Teaching an antibody to hold an arginine-rich helix: a residue-by-residue walk-through

An arginine on a helix was the most distinctive feature of this site: a long, positively charged side chain that antibody residues could grip through charge or through packing. It belonged to the EKC/KEOPS complex subunit SPAC4H3.13 from Schizosaccharomyces. The binder was an antibody Fv, a heavy-chain and a light-chain variable domain. Every structure and every outcome described here was computed by a model, not measured in a laboratory.

Target sequence: MSEMIVLPHKVTVKVPLASRVDAERCLQVLAPDRELKEELVQRNLFVDDNYLVVNYSCSSARMTRVTVNSLFENLYLIIDTMHELSSL

Starting antibody: VH: QVQLVQSGAEVKKPGASVKLSCKASGFTFTYSFISWVRQAPGQGLEWMGEIVTGIGLTNYAQKFQGRVTITADTSTSTAYMELSSLRSEDTAVYYCARIEEVKDEETGIKEDSIIDSWGQGTLVTVSS VL: DIQMTQSPSSLSASVGDKVTITCHASQGISNELAWYQQKPGKAPKPLIYAASNLQSGVPSRFSGGGSGADYTLTISSLQPEDFATYYCQQDYGYPVTFGQGTKVEIK

Backbone model:
Amino acid sequence: MSEMIVLPHKVTVKVPLASRVDAERCLQVLAPDRELKEELVQRNLFVDDNYLVVNYSCSSARMTRVTVNSLFENLYLIIDTMHELSSL
Amino acid sequence: QVQLVQSGAEVKKPGASVKLSCKASGFTFTYSFISWVRQAPGQGLEWMGEIVTGIGLTNYAQKFQGRVTITADTSTSTAYMELSSLRSEDTAVYYCARIEEVKDEETGIKEDSIIDSWGQGTLVTVSS
Amino acid sequence: DIQMTQSPSSLSASVGDKVTITCHASQGISNELAWYQQKPGKAPKPLIYAASNLQSGVPSRFSGGGSGADYTLTISSLQPEDFATYYCQQDYGYPVTFGQGTKVEIK
């Protein structure tokens, strides 16, 4: 019998952006992405004022680190793109 | 190349505090995981806690909760660990270390992590 | 907390011997286990991650195995530079915990 995978590690990441508009843009870019390992990671995203809020439920401490690093790699790219477009 | 360079040895009296530094280079410091691990003389390794740099998200071992504070300054690429209310059993070498994501060789996607780069260690001696 | 118990605590061996160190976790940890080597006066050095994957630059005589709660580190033919203390470490749950260490000494 296979064991049921439990997601006991809860992490909330609040990312401050320059404005609510920037936070909404980050949300729109991130929201269509699916977690590759849905059985190991679940996420929920929303905007609160100028913050992007990401709630994670992860299977392990290691998975928590992996998903948080992936979030910030994606955010670096998004923020760089918005900065380049605003200077046009 | 990744480097973590720690501050020099400290001698403290019981009841004092110590704040150690860990200067990083050779990798993107902001939004990295930095851990602090200590080792008492002749003893094994003991994880104290970690921080996600840039956002200040911390996780501490319960044993140190209330006495330890881990911080980071992204402008100087430096992590800090402060331990208060020192006792003689806090005499140890204190390490900072980076957690590296490891890529799956077939997909190239980062799926694993390990503590891969360690600072040289800082001896803290607590004696009367 | 997830307790990690290594066995043996120490061993004596000769160059060329096969050495096996075991690590028992107080619960299943789903292969989220690493092995480290530490020489006196030095920081630990990573050897194995995810129970069985060899870290870059680590000699192939090192291997890891096991699953669930029980894991092993094997050195197939001990070399002079392998006399050190070895630690297992889980990062399945917070806090991260290490085994107490296994000292490998020359016979």

Residues are numbered sequentially along each chain shown, not by an antibody scheme. The arginine was the target's Arg65, and a second one, Arg62, sat close by. The same helical face offered Val68, Asn69, Phe72 and Glu73. In the starting model, heavy-chain Glu50 and light-chain Asp91 formed salt bridges with Arg65, while heavy-chain Asp112 and light-chain Glu32 did so with Arg62. Heavy-chain Phe33 lay against Arg65, Val68 and Asn69, and heavy-chain Tyr31 against Phe72. This antibody was the first baseline.

The first design carried heavy-chain Ile55Val + Ile109Leu + Asp112Glu and light-chain Glu32Leu. It was predicted to be neutral, and the baseline stayed. Before the change, heavy-chain Ile55 touched Phe72, Ile109 touched Leu36, and Asp112 and light-chain Glu32 paired with Arg62. The new model was too uncertain to show what replaced these contacts. The heavy-chain swaps kept the character of each side chain, which may be why little changed overall; Glu32Leu, which gave up a charge, was not explained.

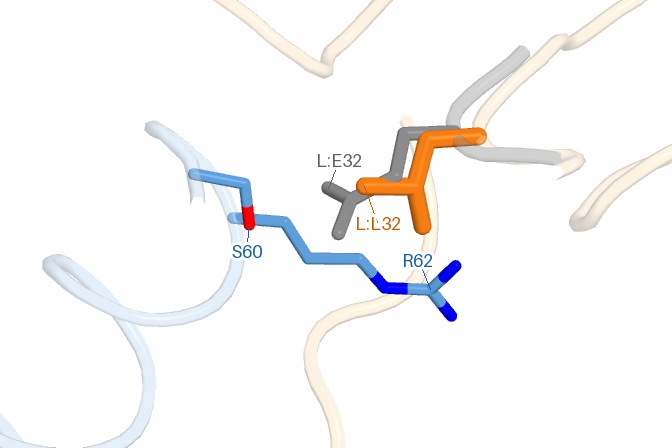
Light-chain Glu32Leu near the target's Ser60 and Arg62, with the old side chain gray, the new one orange and target residues blue. These views use one predicted model apiece and draw its polar contacts as dashes; only those that persist from model to model count as bonds in the text.

The next design combined heavy-chain Phe33Lys + Ile99Thr + Ile109Arg with light-chain Tyr94Trp. Its predicted binding was weaker, so the baseline stayed. Phe33 had covered Arg65, Val68 and Asn69; Ile99 had also rested on Arg65, Ile109 on Leu36, and light-chain Tyr94 on Ala61. No reliable new contacts could be read from the model. A likely factor is that two added positive charges suited an arginine-rich surface poorly, though the four mutations were not separated.

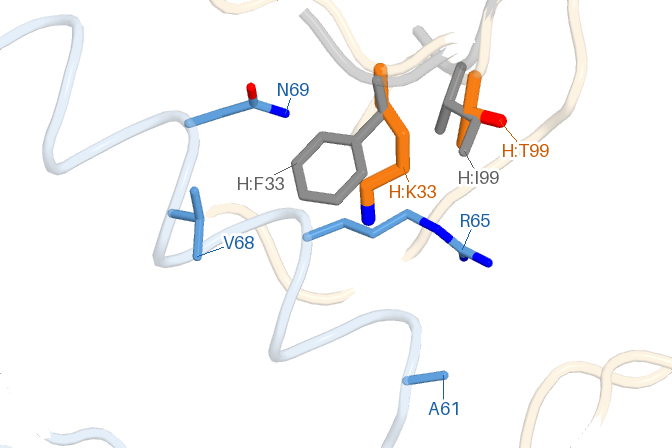
Heavy-chain Phe33Lys and Ile99Thr, laid onto the earlier design's pose, with the target's Ala61, Arg65, Val68 and Asn69.

Heavy-chain Glu101Phe + light-chain Tyr92Leu came next. The pair was predicted to be strongly advantageous, and both mutations entered the new baseline. Glu101, in the third heavy-chain loop, had touched Asn69 while sitting near the like-charged Glu73. Phe101 instead packed against Arg65, Val66 and Asn69. Light-chain Leu92 kept its contact with Ser60 and its backbone pairing with Ala61, but lost a backbone hydrogen bond to His9. Replacing a poorly placed negative charge with a broad aromatic ring probably helped, although the design did not isolate that mutation.

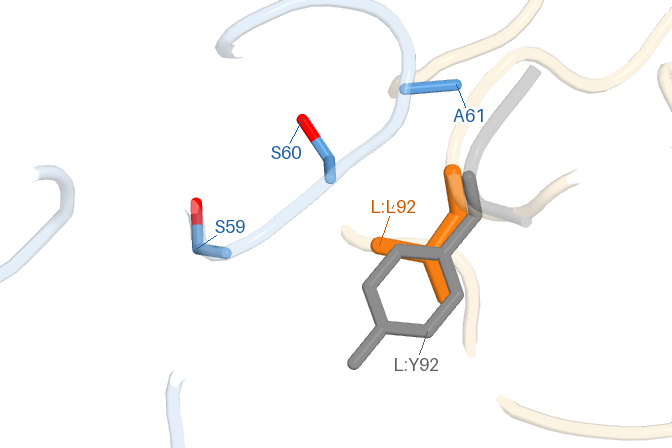
Light-chain Tyr92Leu beside the target's Ser59, Ser60 and Ala61.

Heavy-chain Glu111Asp + Ser113Thr followed, and predicted binding was essentially unchanged. The baseline was kept. Asp111 retained the salt bridge with Lys37 and the backbone hydrogen bond to Arg62. Ser113 had only grazed Arg62 and Arg65; Thr113 did much the same and also brushed Val66. Away from the mutations, light-chain Glu32 lost its hydrogen bond to Ser60. The neutral result fits two modest changes that preserved charge at one position and small, polar character at the other.

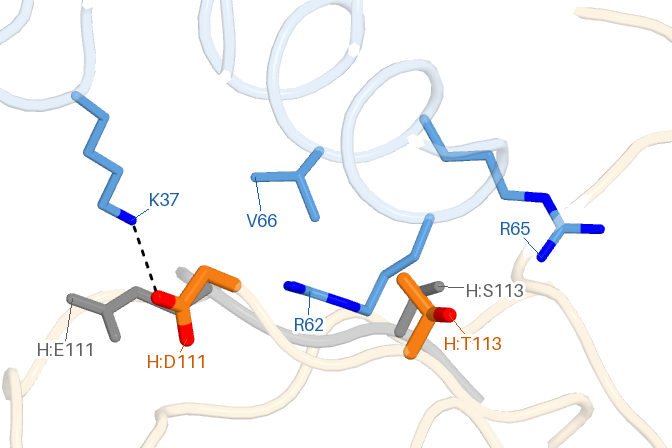
Heavy-chain Glu111Asp and Ser113Thr with the target's Lys37, Arg62, Arg65 and Val66.

In heavy-chain Phe33Trp + Ile99Gln, both mutations lay over the Arg65 region. Together they were predicted to be neutral, and the baseline did not move. Trp33 still covered Arg65 and Val68 but gave up Asn69, while Gln99 kept the contact with Arg65 that Ile99 had made. One aromatic side chain replaced another at position 33, which may explain why the change was tolerated.

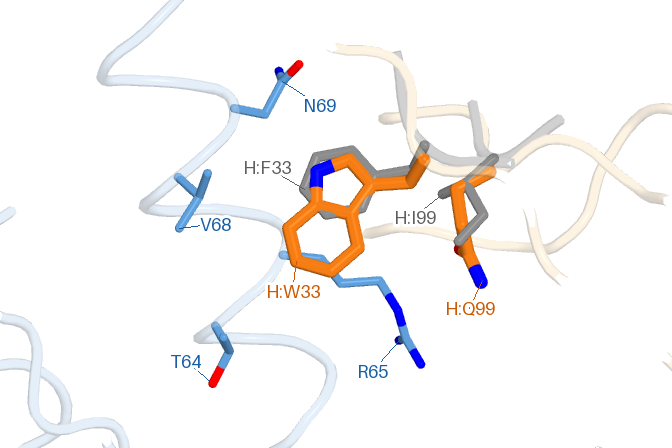
Heavy-chain Phe33Trp and Ile99Gln around the target's Thr64, Arg65, Val68 and Asn69.

Heavy-chain Tyr31Met + Asp112Ile + Ser113Asn was tested with light-chain Tyr94His. Predicted binding was weaker, and the baseline stayed. Met31 still touched Phe72, and light-chain His94 still touched Ala61. Asn113 gained hydrogen bonds to Arg65 and to the backbone of Arg62. Ile112, however, lost the salt bridge with Arg62, and the salt bridges from heavy-chain Lys110 to Glu73 and from Glu111 to Lys37 disappeared too. The lost charge pairs plausibly outweighed the new hydrogen bonds.

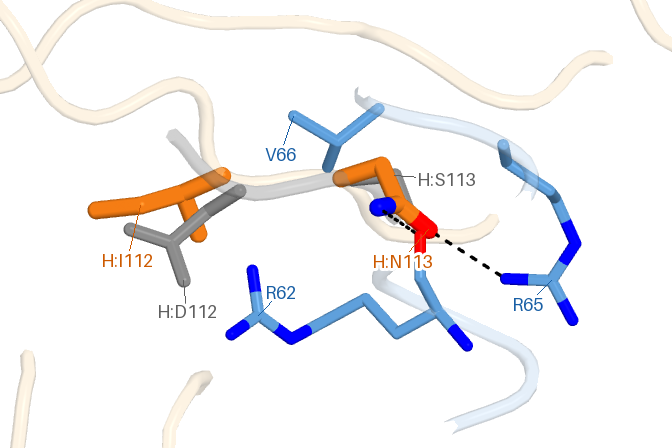
Heavy-chain Ser113Asn and Asp112Ile with the target's Arg62, Arg65 and Val66.

Heavy-chain Thr30Phe + Tyr31Val + Ser113Asp was joined by light-chain Glu32Lys. The set was predicted to be severely damaging, leaving the baseline in place. There were gains: Phe30 reached Tyr76, Val31 touched Phe72 and Tyr76, and Asp113 formed a salt bridge with Arg65. On the light chain, Glu32 had paired with Arg62 and hydrogen-bonded to Ser60; Lys32 put a positive charge beside Arg62. That repulsion is a plausible main cost, but the design did not test it alone.

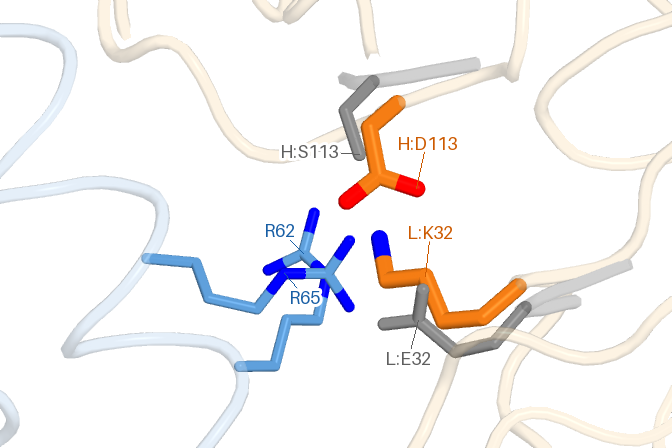
Light-chain Glu32Lys and heavy-chain Ser113Asp near the target's Arg62 and Arg65, with the old binder laid onto the new pose.

Next were heavy-chain Thr30Gly + Tyr31Leu + Phe101Leu and light-chain Leu92Ile. This combination was predicted to be deleterious, and the baseline held. Position 30 had no steady contact before or after. Leu31 kept Phe72, but Leu101 lost Val66 while retaining Arg65 and Asn69. Light-chain Ile92 lost Ser60 and kept its backbone pairing with Ala61. Heavy-chain Phe33 also let go of Val68, and light-chain Asp91 no longer packed against Arg62. Losing two aromatic rings probably reduced the contact surface.

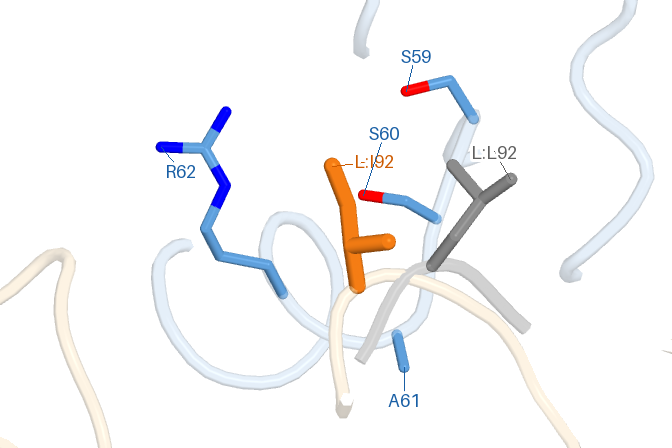
Light-chain Leu92Ile with the target's Ser59, Ser60, Ala61 and Arg62.

Light-chain Asp91Glu + Gly93Leu changed two neighbors in the third light-chain loop. Predicted binding fell, so neither was carried forward. Glu91 kept the salt bridge with Arg65 and the backbone pairing with Arg62, and added a backbone bond with Ala61, but lost its packing against Arg62. Leu93 settled on His9, which Gly93 had only grazed, and heavy-chain Asp112 gained packing on Arg62. These contacts do not explain the drop; the larger side chains may simply have fitted less comfortably.

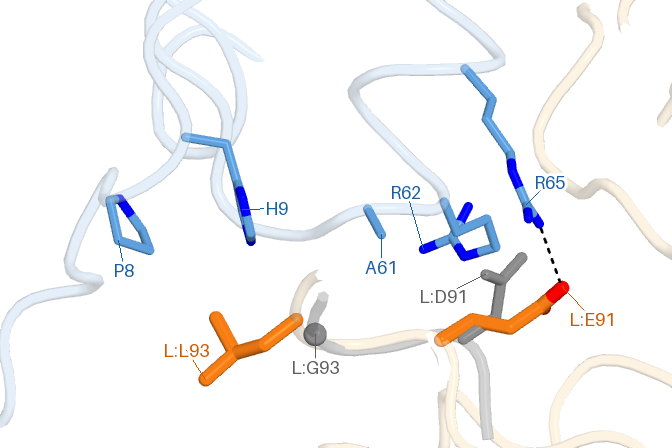
Light-chain Asp91Glu and Gly93Leu with the target's Pro8, His9, Ala61, Arg62 and Arg65.

Heavy-chain Gly54Ala + Ile55Val was combined with light-chain Glu32Asp + Leu92Tyr, the last restoring the starting residue. Predicted binding was stronger, and all four mutations joined the baseline. Ala54 gained contact with Phe72, where Gly54 had none, and Val55 kept the contact Ile55 had made. Light-chain Asp32 preserved the salt bridge with Arg62 but lost its contacts with Ser60; Tyr92 retained Ser60 and Ala61. Heavy-chain Tyr31 also reached Glu73, and Val52 reached Val68. Extra nonpolar contact around Phe72 may have contributed, but no single mutation can be credited.

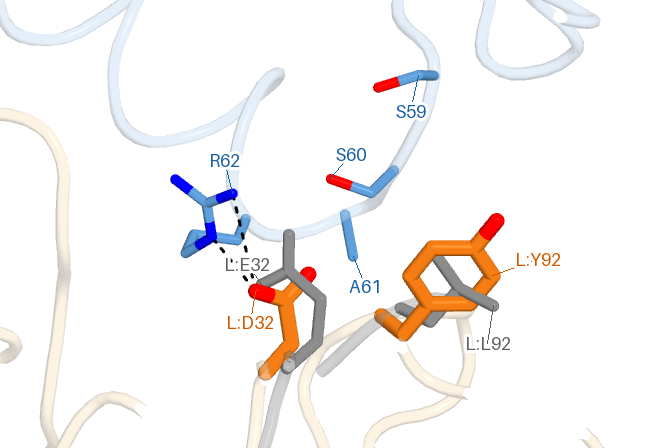
Light-chain Leu92Tyr and Glu32Asp beside the target's Ser59, Ser60, Ala61 and Arg62.

Heavy-chain Phe33Leu + Glu50Gly + Val52Ser + Ser113Arg was then compared with this new baseline. Predicted binding was far weaker, and the baseline stood. Phe33 had covered Arg65, Val68 and Asn69, Glu50 had paired with Arg65, and Val52 had rested on Val68 and Phe72. The new pose was not dependable enough to trace their replacements. Still, Gly50 has no side chain with which to form a salt bridge, so losing that charge was probably part of the cost.

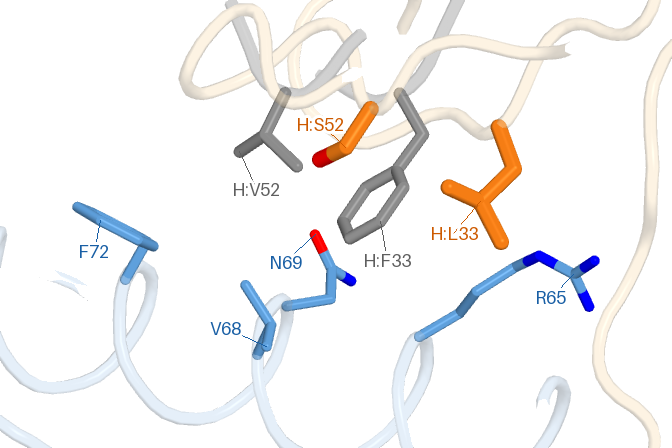
Heavy-chain Phe33Leu and Val52Ser with the target's Arg65, Val68, Asn69 and Phe72.

Heavy-chain Phe33Gly + Ala54Phe + Phe101Leu met light-chain Gly93Tyr. The result was predicted to be highly deleterious, and the baseline remained. Gly33 made no steady contact, and Leu101 kept only Asn69. Phe54 did cover Phe72 and Tyr76, while light-chain Tyr93 merely grazed His9 and Ala61, as Gly93 had. Val55 gained Val68, but Val52 lost both Val68 and Phe72, and Ile109 lost Leu36. The new ring at position 54 probably could not repay the two rings removed elsewhere.

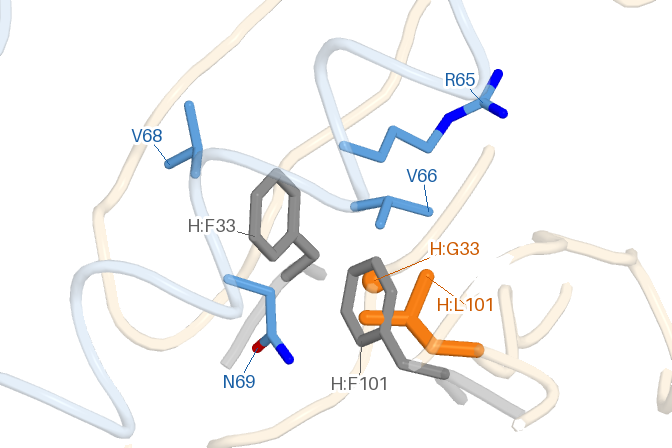
Heavy-chain Phe101Leu and Phe33Gly with the target's Arg65, Val66, Val68 and Asn69.

Heavy-chain Thr30Val + light-chain Asp32Trp was predicted to be severely damaging, and the baseline was retained. Val30 packed against Tyr76, which Thr30 had only brushed. Light-chain Trp32 still lay on Arg62 but lost the salt bridge, and heavy-chain Tyr31 gave up Phe72 and Glu73. Loss of charge may have mattered, yet Glu32Leu had appeared in a neutral design, so the bulk of Trp may also have played a part.

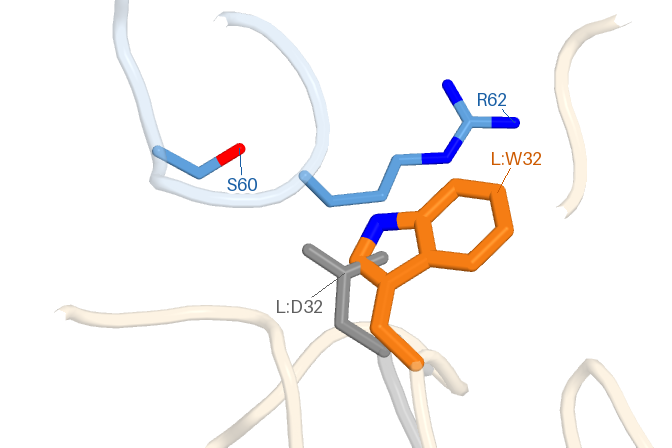
Light-chain Asp32Trp with the target's Ser60 and Arg62.

Heavy-chain Tyr31Ser + light-chain Tyr94Phe gave weaker predicted binding, and the baseline stayed. Tyr31 had covered Phe72, Glu73 and Tyr76; Ser31 only skimmed Asn69. Light-chain Phe94 kept Ala61 and added Thr64, while heavy-chain Glu50 and Ser113 gained packing on Arg65. The small Ser probably could not replace the broad contact of Tyr31.

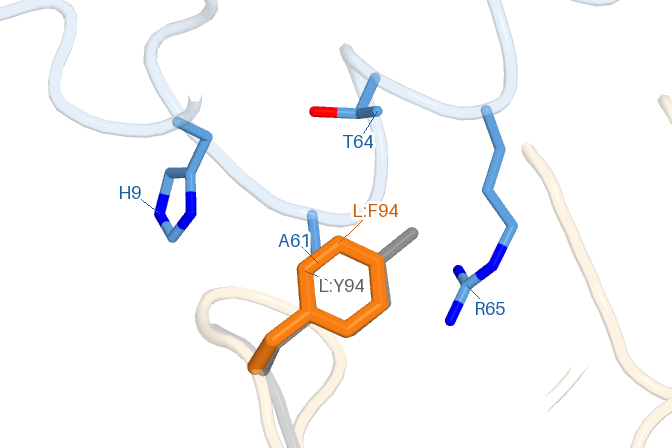
Light-chain Tyr94Phe with the target's His9, Ala61, Thr64 and Arg65.

Four heavy-chain mutations came together in Tyr31Trp + Leu57Ser + Ile109Trp + Lys110His. They were predicted to be strongly deleterious, and the baseline was unchanged. Trp31 touched Phe72, Tyr76 and Ile79 but lost Glu73. Ser57 exchanged packing on Val11 for a side-chain hydrogen bond to the backbone of Thr12. Trp109 kept Leu36, and His110 kept contact with Glu73 through a hydrogen bond but lost the salt bridge. Val55 moved from Phe72 to Val13, Phe33 lost Asn69, and Val52 lost Val68. Two bulky Trp side chains may have disturbed the neighboring packing.

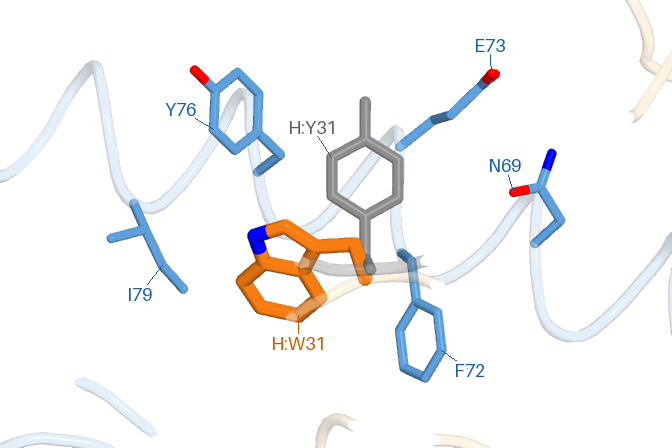
Heavy-chain Tyr31Trp with the target's Asn69, Phe72, Glu73, Tyr76 and Ile79.

Heavy-chain Ala54Gly + Phe101Pro + Ser113Thr was paired with light-chain Tyr94Phe. Predicted binding was far weaker, so the baseline remained. Gly54 lost Phe72, and Pro101 kept Asn69 but lost Arg65 and Val66. Thr113 packed on Arg65, light-chain Phe94 held Ala61, and heavy-chain Tyr31 lost Glu73. Removing the aromatic ring at position 101 was probably costly, though the design did not isolate it.

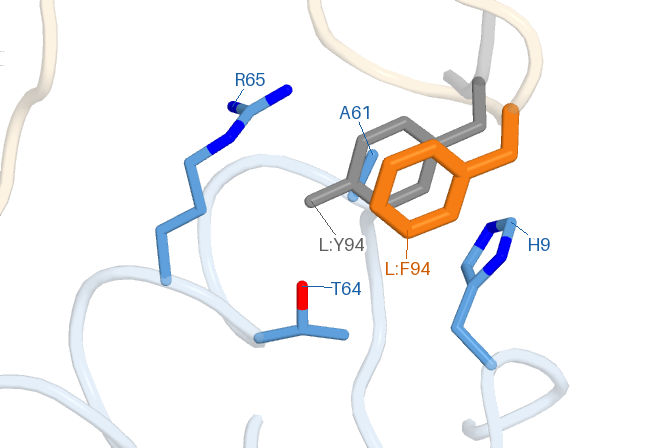
Light-chain Tyr94Phe, in the design with heavy-chain Phe101Pro, beside the target's His9, Ala61, Thr64 and Arg65.

Light-chain Tyr92Glu + Tyr94Phe was predicted to be neutral, and the baseline was not replaced. Glu92 lost the packing on Ser60 but kept the backbone pairing with Ala61 and gained a backbone hydrogen bond to His9. Phe94 still packed on Ala61, and heavy-chain Glu50 gained packing on Arg65. The preserved backbone pairing may explain why position 92 tolerated such a different side chain.

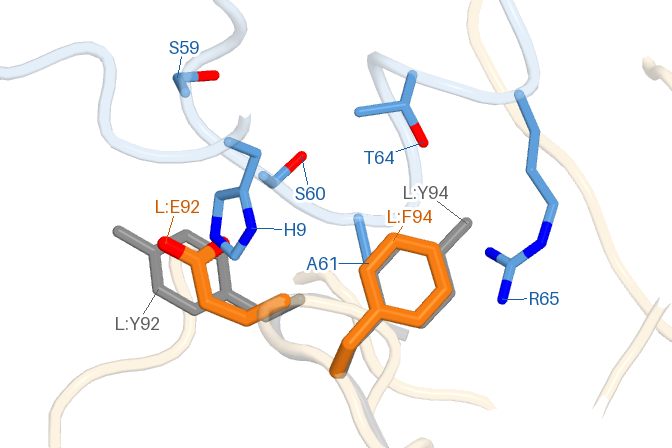
Light-chain Tyr92Glu and Tyr94Phe with the target's His9, Ser59, Ser60, Ala61, Thr64 and Arg65.

The overall best was therefore the baseline set by heavy-chain Gly54Ala + Ile55Val and light-chain Glu32Asp + Leu92Tyr, built on heavy-chain Glu101Phe. Its predicted binding was far stronger than that of the starting antibody, with moderate confidence in the modelled interface.

Final antibody: VH: QVQLVQSGAEVKKPGASVKLSCKASGFTFTYSFISWVRQAPGQGLEWMGEIVTAVGLTNYAQKFQGRVTITADTSTSTAYMELSSLRSEDTAVYYCARIEFVKDEETGIKEDSIIDSWGQGTLVTVSS VL: DIQMTQSPSSLSASVGDKVTITCHASQGISNDLAWYQQKPGKAPKPLIYAASNLQSGVPSRFSGGGSGADYTLTISSLQPEDFATYYCQQDYGYPVTFGQGTKVEIK

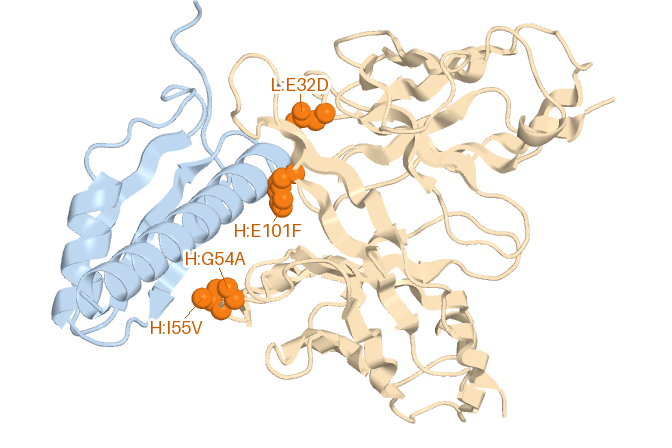
The whole final complex, with the target pale blue, the binder pale orange and side chains that differ from the start shown as orange spheres.

What this target wanted, as far as the predictions favor anything, was aromatic cover over the helix, framed by negative charge. On the heavy chain, Phe101 and an aromatic at position 33 lay over the Arg65 region; Phe33 and Trp33 were both acceptable, whereas Lys, Leu and Gly appeared only in weaker designs. Tyr31 was the favored choice beside Phe72: Met, Val, Leu, Ser and Trp all came in losing designs, mostly alongside other mutations. Small nonpolar residues at positions 52, 54 and 55 completed that patch.

The arginines favored acidic partners: heavy-chain Glu50 and Asp112, and light-chain Asp91 and Asp32. The evidence at light-chain position 32 was mixed, since Leu was tolerated in one early combination, but Lys and Trp accompanied large losses. Heavy-chain Lys110 suited Glu73 in turn. Light-chain position 92 was more forgiving, accepting Tyr, Leu or Glu, and Phe could stand in for Tyr94 in a neutral design.

The predictions advise against placing positive charge near Arg62 and Arg65, removing the rings at heavy-chain positions 31, 33 and 101, or assuming that a new contact repays a lost one. Because most mutations were tested in groups, these are preferences to test one at a time, not settled rules.